The target is the glycine cleavage system H protein of Actinomycetota, or possibly one domain of it. Its binding site spans strands, loops and helices, and combines hydrophobic side chains with many acidic ones.

Target sequence: MNIPEDLMYSADHQWIRVEEDGVIRIGVTDYAQDALGEVVFVDLPEIDLEIEKGNMLGEVESSKSVSEISAPMSGKIIEINDDLEVYPMKINEDPYGEGWICLMRTDGSNPIDVLLDADSYRLILEG

The starting design is a 74-residue minibinder that meets this site with two helices: SVEPEFNAIMGVVGYLLMRDLNEEKAPLEARGDEAAIAAAERHYQEVYERIAPKLRASLERRHERELRERYLNN

In silico complex, binder last:
């Protein structure tokens, strides 16, 4: 199970890459894509959506299950990965790269205060 | 209108679902499990039907946003 050390994580099996200017990049972890199976549809959030931590920003659907994508932090959606409309399997093939789902500009909260590092996330999976 | 894009993307969804369904059905057909075959077919049809309105709504929102942006920029 691949858990990159340079990312942050949520207990809902999302990865978060902290970028510049208060922006985070969000996707689902290798664990999540494996548990879902082959992804056939991604219901992407709307650009400019303002959302609070924990509320649903989208969905990932496979033939076997549906997984809600919860906002890992409060903020505004500023970009979405449109490729996932045609190539939803990118979530399975490259969850930490081409399988990214959206970018959010956060409300100023520090990611370290609300997200897990890789070691902490690994303990949840093992535990 | 969003119909050409909707149809193209639902074609991809349908292809992926049919491929998964065929893989699931193969062992069921080999043992003649008609009830399991029918259940699988019903499930995949339900997934397809659930996705369609979600996709349409998403494309309509994107289309309306693009029109509003073009209008405001001109």
């Amino acid at each position: 199970m691949n858990i990159p050390e340079d990312l942050m994580y949520s207990a809902d099996h999302q990865w978060i890459r902290v970028e510049e200017d208060g922006v985070i990049r969000i996707g689902v972890t290798d664990y999540a894509q494996d548990a879902l199976g082959e992804v056939v549809f991604v219901d992407l959030p709307e650009i400019d959506l303002e959302i609070e931590k924990g509320n649903m920003l989208g969905e990932v659907e496979s033939s076997k299950s549906v997984s809600e994508i919860s906002a890992p932090m409060s903020g505004k959606i500023i970009e979405i990965n449109d490729d996932l409309e045609v190539y939803p399997m990118k979530i399975n093939e490259d969850p930490y790269g081409e399988g990214w789902i959206c970018l959010m500009r956060t409300d100023g909260s520090n990611p370290i205060d609300v997200l897990l590092d890789a070691d902490s996330y690994r303990l949840i999976l093992e535990g | 209108s969003v119909e050409p894009e909707f149809n193209a993307i639902m074609g991809v969804v349908g292809y992926l679902l049919m491929r998964d369904l065929n893989e699931e059905k193969a062992p069921l057909e080999a043992r003649g499990d008609e009830a399991a075959i029918a259940a699988a077919e019903r499930h995949y049809q339900e997934v397809y039907e659930r996705i369609a309105p979600k996709l349409r709504a998403s494309l309509e929102r994107r289309h309306e946003r693009e029109l509003r942006e073009r209008y405001l920029n001109n």

All structures and outcomes here are computed predictions, not measurements, and real binding may differ. Each step alters the running best, initially the starting design. Residues belong to the binder unless marked as the target's.

The first step is V13L+Y44S+R61Q. Val13 grazes target Val40, Tyr44 rests against target Ser63, and Arg61 forms a salt bridge with target Glu46. The variant ranks worse and cannot be placed reliably on the target. Lost packing or charge pairing could be responsible, but the three effects cannot be separated.

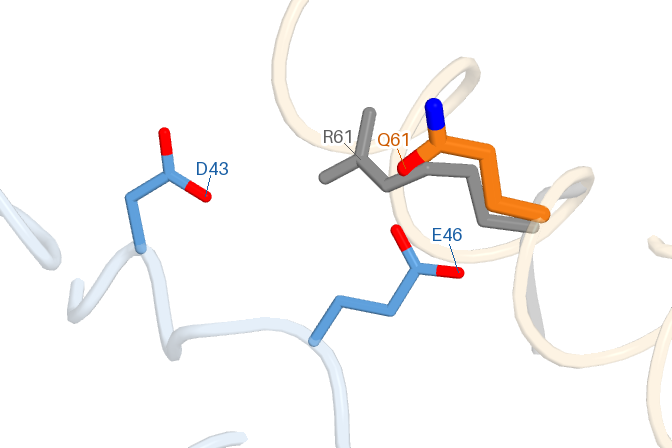
R61Q overlaid on the earlier pose near target Asp43 and Glu46, with the old side chain gray, the new one orange and target residues blue. Each close-up shows one of several predicted models, with close polar atoms joined by dashes; the text goes by what most predictions agree on, which may be fewer bonds.

L17W replaces a leucine lying against target Val40 and Ser63. It is computed to be strongly unfavorable. No dependable binding arrangement emerges, probably because the indole ring is too large for the space.

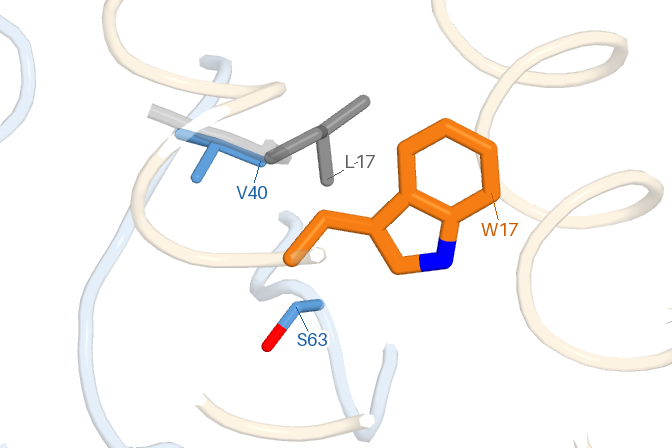
L17W beside target Val40 and Ser63.

R19N changes an arginine that pairs with target Glu38. The ranking stays about level, and Arg19 is retained. Asparagine makes no lasting contact, so this salt bridge seems to contribute little.

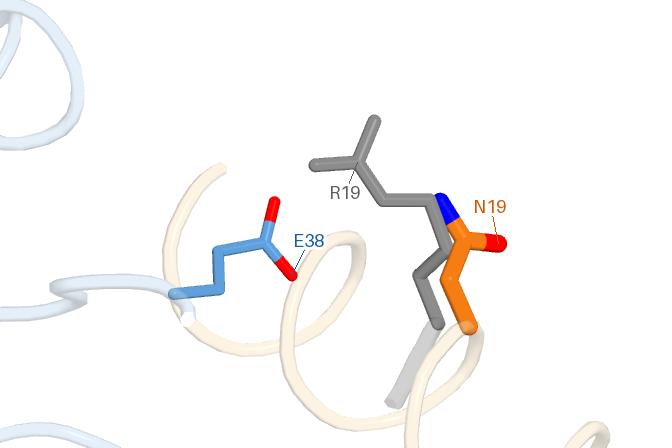
R19N beside target Glu38.

In the second helix, I51W changes an isoleucine that sits on target Phe41. The result is a far poorer predicted binder, with no well-defined position on the target. The fit against this strand residue likely leaves no room for tryptophan.

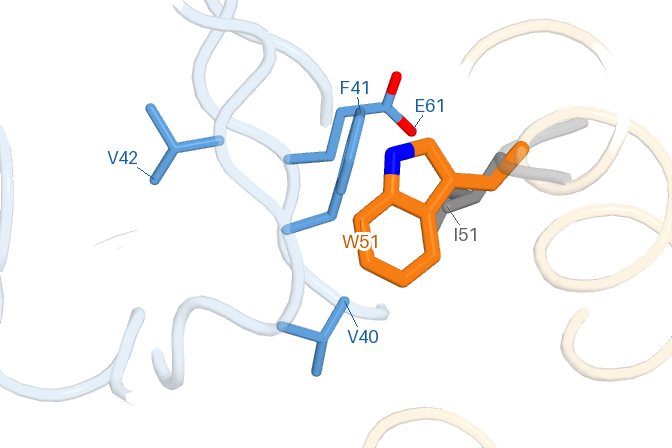
I51W overlaid on the earlier pose near target Val40, Phe41, Val42 and Glu61.

E5Q alters a first-helix glutamate close to target Glu85. This variant ranks better and becomes the running best. Gln5 only brushes that glutamate, and Asp20 loses its packing against target Ser63, so the gain plausibly comes from removing repulsion between negative charges.

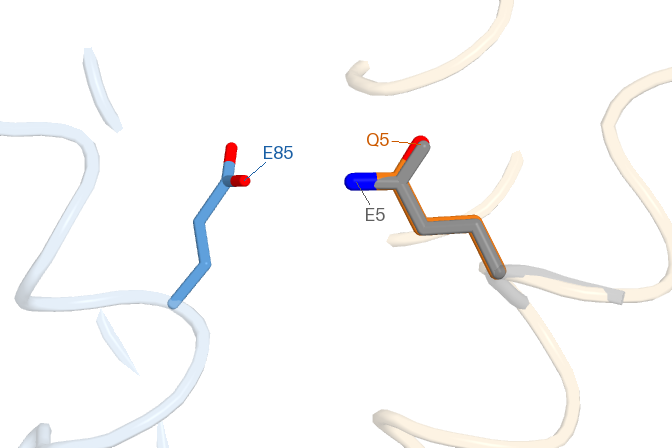
E5Q beside target Glu85.

Next, V47K replaces a valine in light contact with target Ser62 and Ser63. The change is computed to be unfavorable. Lys47 hydrogen-bonds to the backbone of target Ser62 and Ser65, and the binder shifts. Arg65 gains salt bridges, but Ile9, Leu16 and Leu17 come away from target Glu85, Met89 and Val40, respectively. The new polar contacts apparently do not repay the lost packing.

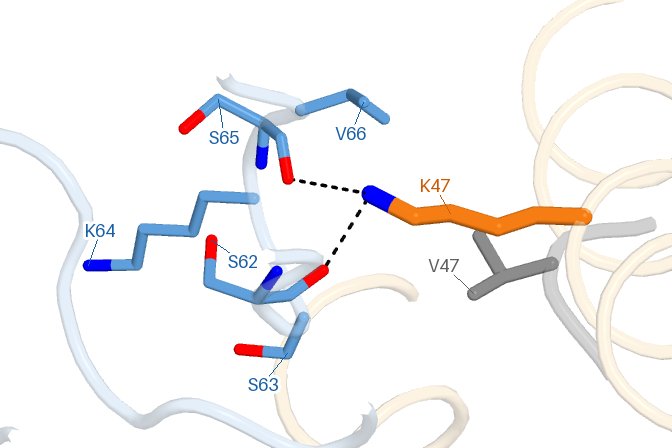
V47K beside target Ser62 through Val66.

V12I changes a valine that just reaches target Val86. The score hardly moves, and valine stays. Isoleucine fits more fully against that side chain, but the extra contact brings no evident benefit.

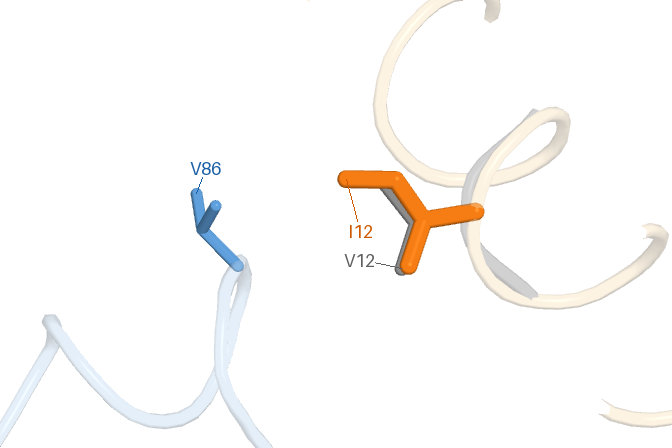
V12I beside target Val86.

K54Q+L55I+R65P alters the second helix. Lys54 and Leu55 both contact target Phe41, Lys54 also pairs with target Glu59 and Glu61, and Arg65 lies against target Ile47. The combination ranks far worse, and its placement is uncertain. Glutamine lacks the positive charge, isoleucine branches near the backbone, and proline disrupts helices, so any of them might contribute.

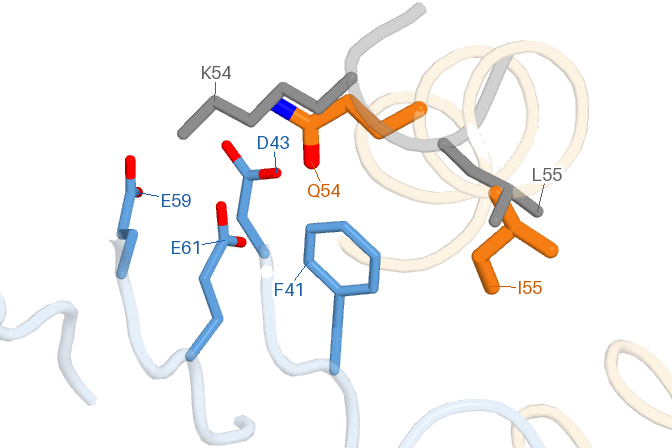
K54Q+L55I near target Phe41, Asp43, Glu59 and Glu61.

D20Q replaces an aspartate that hydrogen-bonds to target Ser63 while pressing against the similarly charged target Glu38. Far superior by the score, this variant becomes the running best. Gln20 hydrogen-bonds to both residues. Val12, Val13 and Leu16 gain packing against target Val86, Phe41 and Pro88, respectively, although the Arg19 salt bridge is lost. In this sequence, the longer, neutral amide may let the first helix settle more closely.

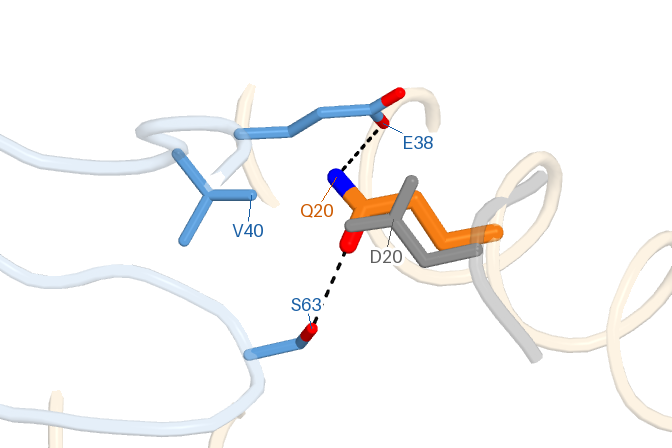
D20Q beside target Glu38, Val40 and Ser63.

I51K returns to the isoleucine on target Phe41. The change is computed to be highly unfavorable, and no trustworthy complex results. Although target Glu61 is nearby, burying a charge is probably costly. Together with I51W, this suggests a need for a moderately sized hydrophobic side chain.

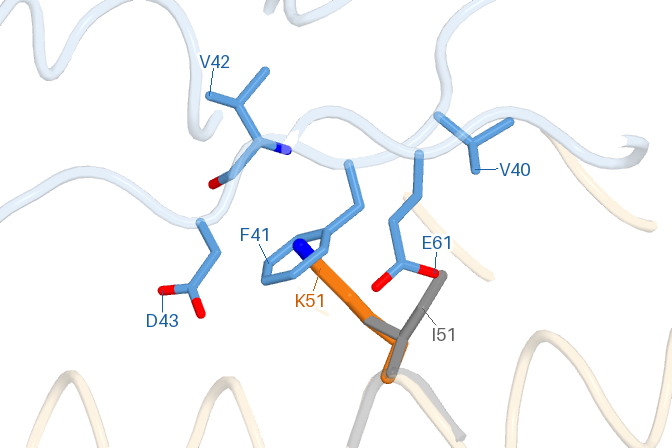
I51K overlaid on the earlier pose near target Val40 through Asp43 and Glu61.

K25L changes a first-helix lysine with no persistent target contact. The variant ranks about the same and is not kept. Leucine also stays clear of the target, which likely explains the indifference.

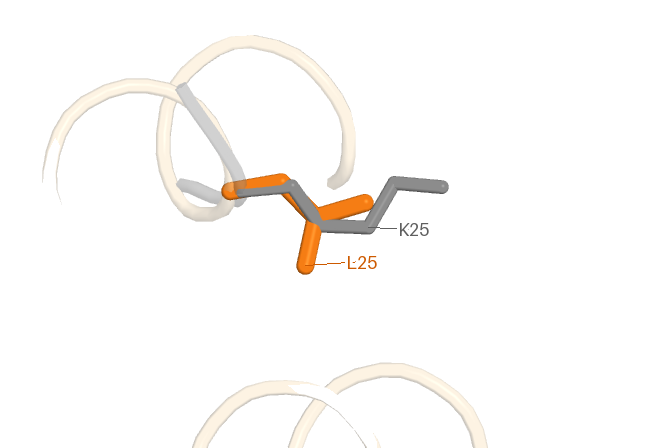
K25L, with no target residue close enough to draw.

V13L is now made alone, at a valine that has come to rest on target Phe41. It gives a much poorer predicted binder. Leu13 contacts target Val40 instead, while Leu16 loses that partner and Val12 leaves target Val86. Despite new contacts elsewhere, one added carbon seems enough to upset the packing of the helix.

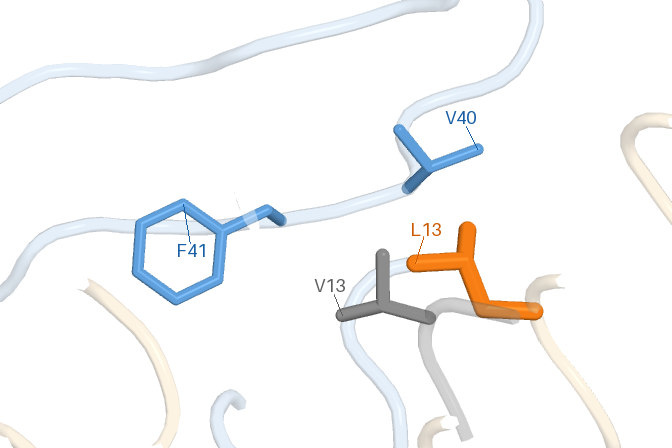
V13L beside target Val40 and Phe41.

V12G removes the side chain that now lies against target Val86. The effect is computed to be roughly neutral, and Val12 remains. Glycine holds no stable contact, so, as with V12I, the amount of packing here appears to matter little.

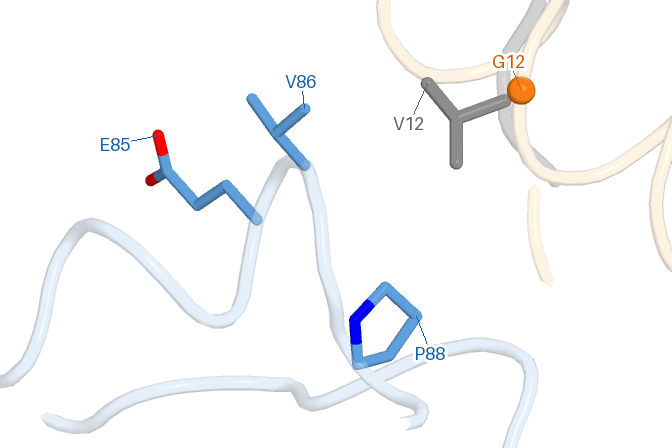
V12G near target Glu85, Val86 and Pro88.

In A8L+L55A+L59A, only Leu55 starts with a steady partner, target Phe41. The combination ranks better and is carried forward. Leu8 reaches target Val86, Ala55 still touches target Phe41, and Ala59 has no regular partner. Ile9 moves from target Glu85 to target Phe41, while Val12 and Ile51 gain contact with target Pro88 and Glu61, respectively. Adding bulk on one helix and trimming the other may improve the fit, but no single change can take the credit.

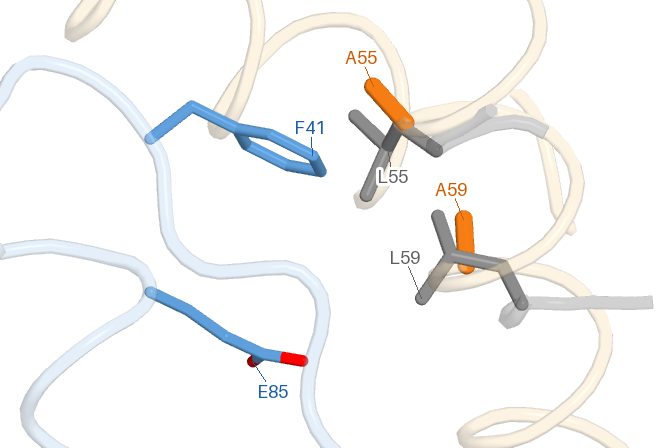
L55A+L59A near target Phe41 and Glu85.

R50Q replaces an arginine paired with target Glu61. Predicted binding is essentially unchanged, and Arg50 stays. Gln50 does not engage the target, and Ile51 also loses contact with that glutamate. The bridge may be dispensable because Lys54 shares the same partner.

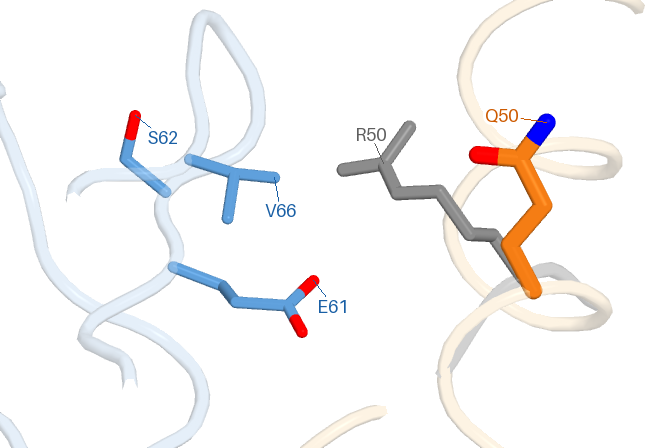
R50Q near target Glu61, Ser62 and Val66.

L16W+Q20R+R62H spans both helices. Leu16 nestles among target Val40, Pro88 and Met89, Gln20 hydrogen-bonds to target Glu38 and Ser63, and Arg62 pairs with target Asp82 and Glu85. The variant is far inferior by the score. Trp16 trades target Pro88 for target Glu38, Arg20 merely leans on target Ser63, and His62 offers only a hydrogen bond to target Glu85. Arg65 also leaves target Ile47 and Asp82 for target Glu85. Crowding and weakened polar pairing are both plausible causes.

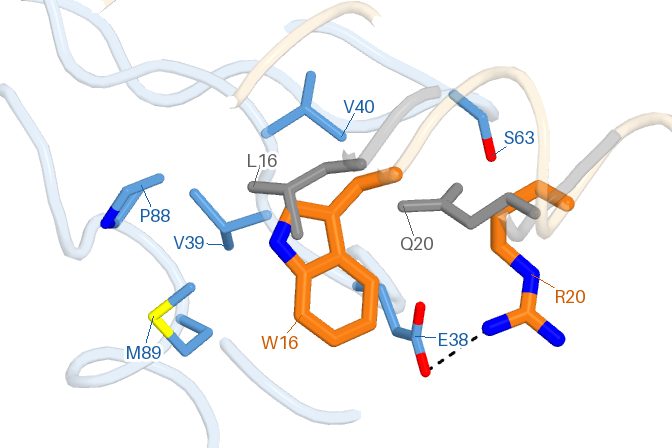
L16W+Q20R near target Glu38, Val40, Ser63, Pro88 and Met89.

P4A+Q5Y+Q20D changes a proline with no regular partner and two hydrogen-bonding glutamines, Gln5 at target Glu85 and Gln20 at target Glu38 and Ser63. It ranks about level with the running best and is not adopted. Neither Ala4 nor Tyr5 holds a contact, and Asp20 again puts a negative charge beside target Glu38. Given the earlier large gain from D20Q, the contacts do not explain this result. The accompanying changes may compensate, or position 20 may matter less in the repacked interface.

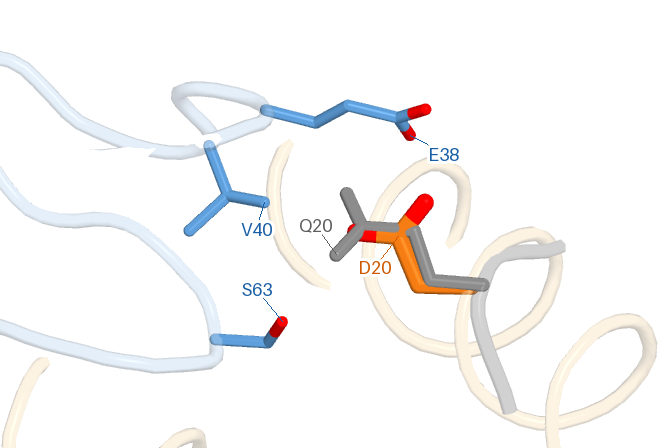
Q20D beside target Glu38, Val40 and Ser63.

The best design overall carries E5Q+A8L+D20Q+L55A+L59A, ranks far better than the start, and has a confidently predicted interface: SVEPQFNLIMGVVGYLLMRQLNEEKAPLEARGDEAAIAAAERHYQEVYERIAPKARASAERRHERELRERYLNN

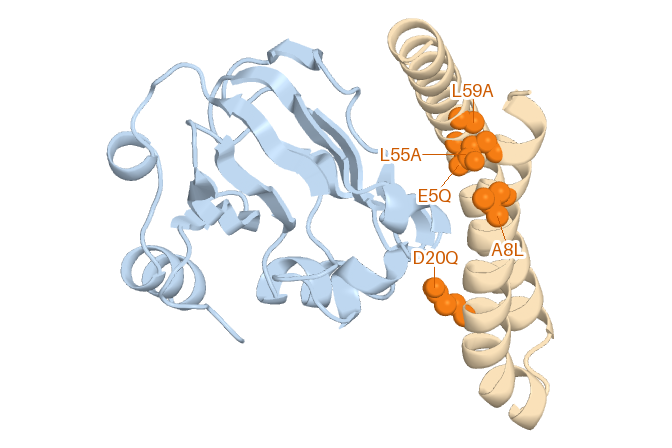
The final complex, with the target pale blue, the binder pale orange and side chains that differ from the start as orange spheres.

Against this target, the predictions favor closely fitted aliphatic side chains over target Val40 and Phe41: a small valine at 13, leucine at 17 and isoleucine at 51. Ile9 and Leu16 extend this surface, and Leu8 at target Val86 is favored in combination with alanines at 55 and 59.

Around that core, neutral glutamines at 5 and 20 suit target Glu85 and Glu38, although their advantage appears to depend on the surrounding sequence. Lys54, Arg61, Arg62 and Arg65 supply positive charge to the target's acidic residues and are prudent to keep, though none is tested alone. Positions 12, 19, 25 and 50 tolerate the replacements tried. The predictions argue against extra bulk at 13, 17 or 51, lysine at 47 or 51, and polar contacts gained at the expense of hydrophobic packing.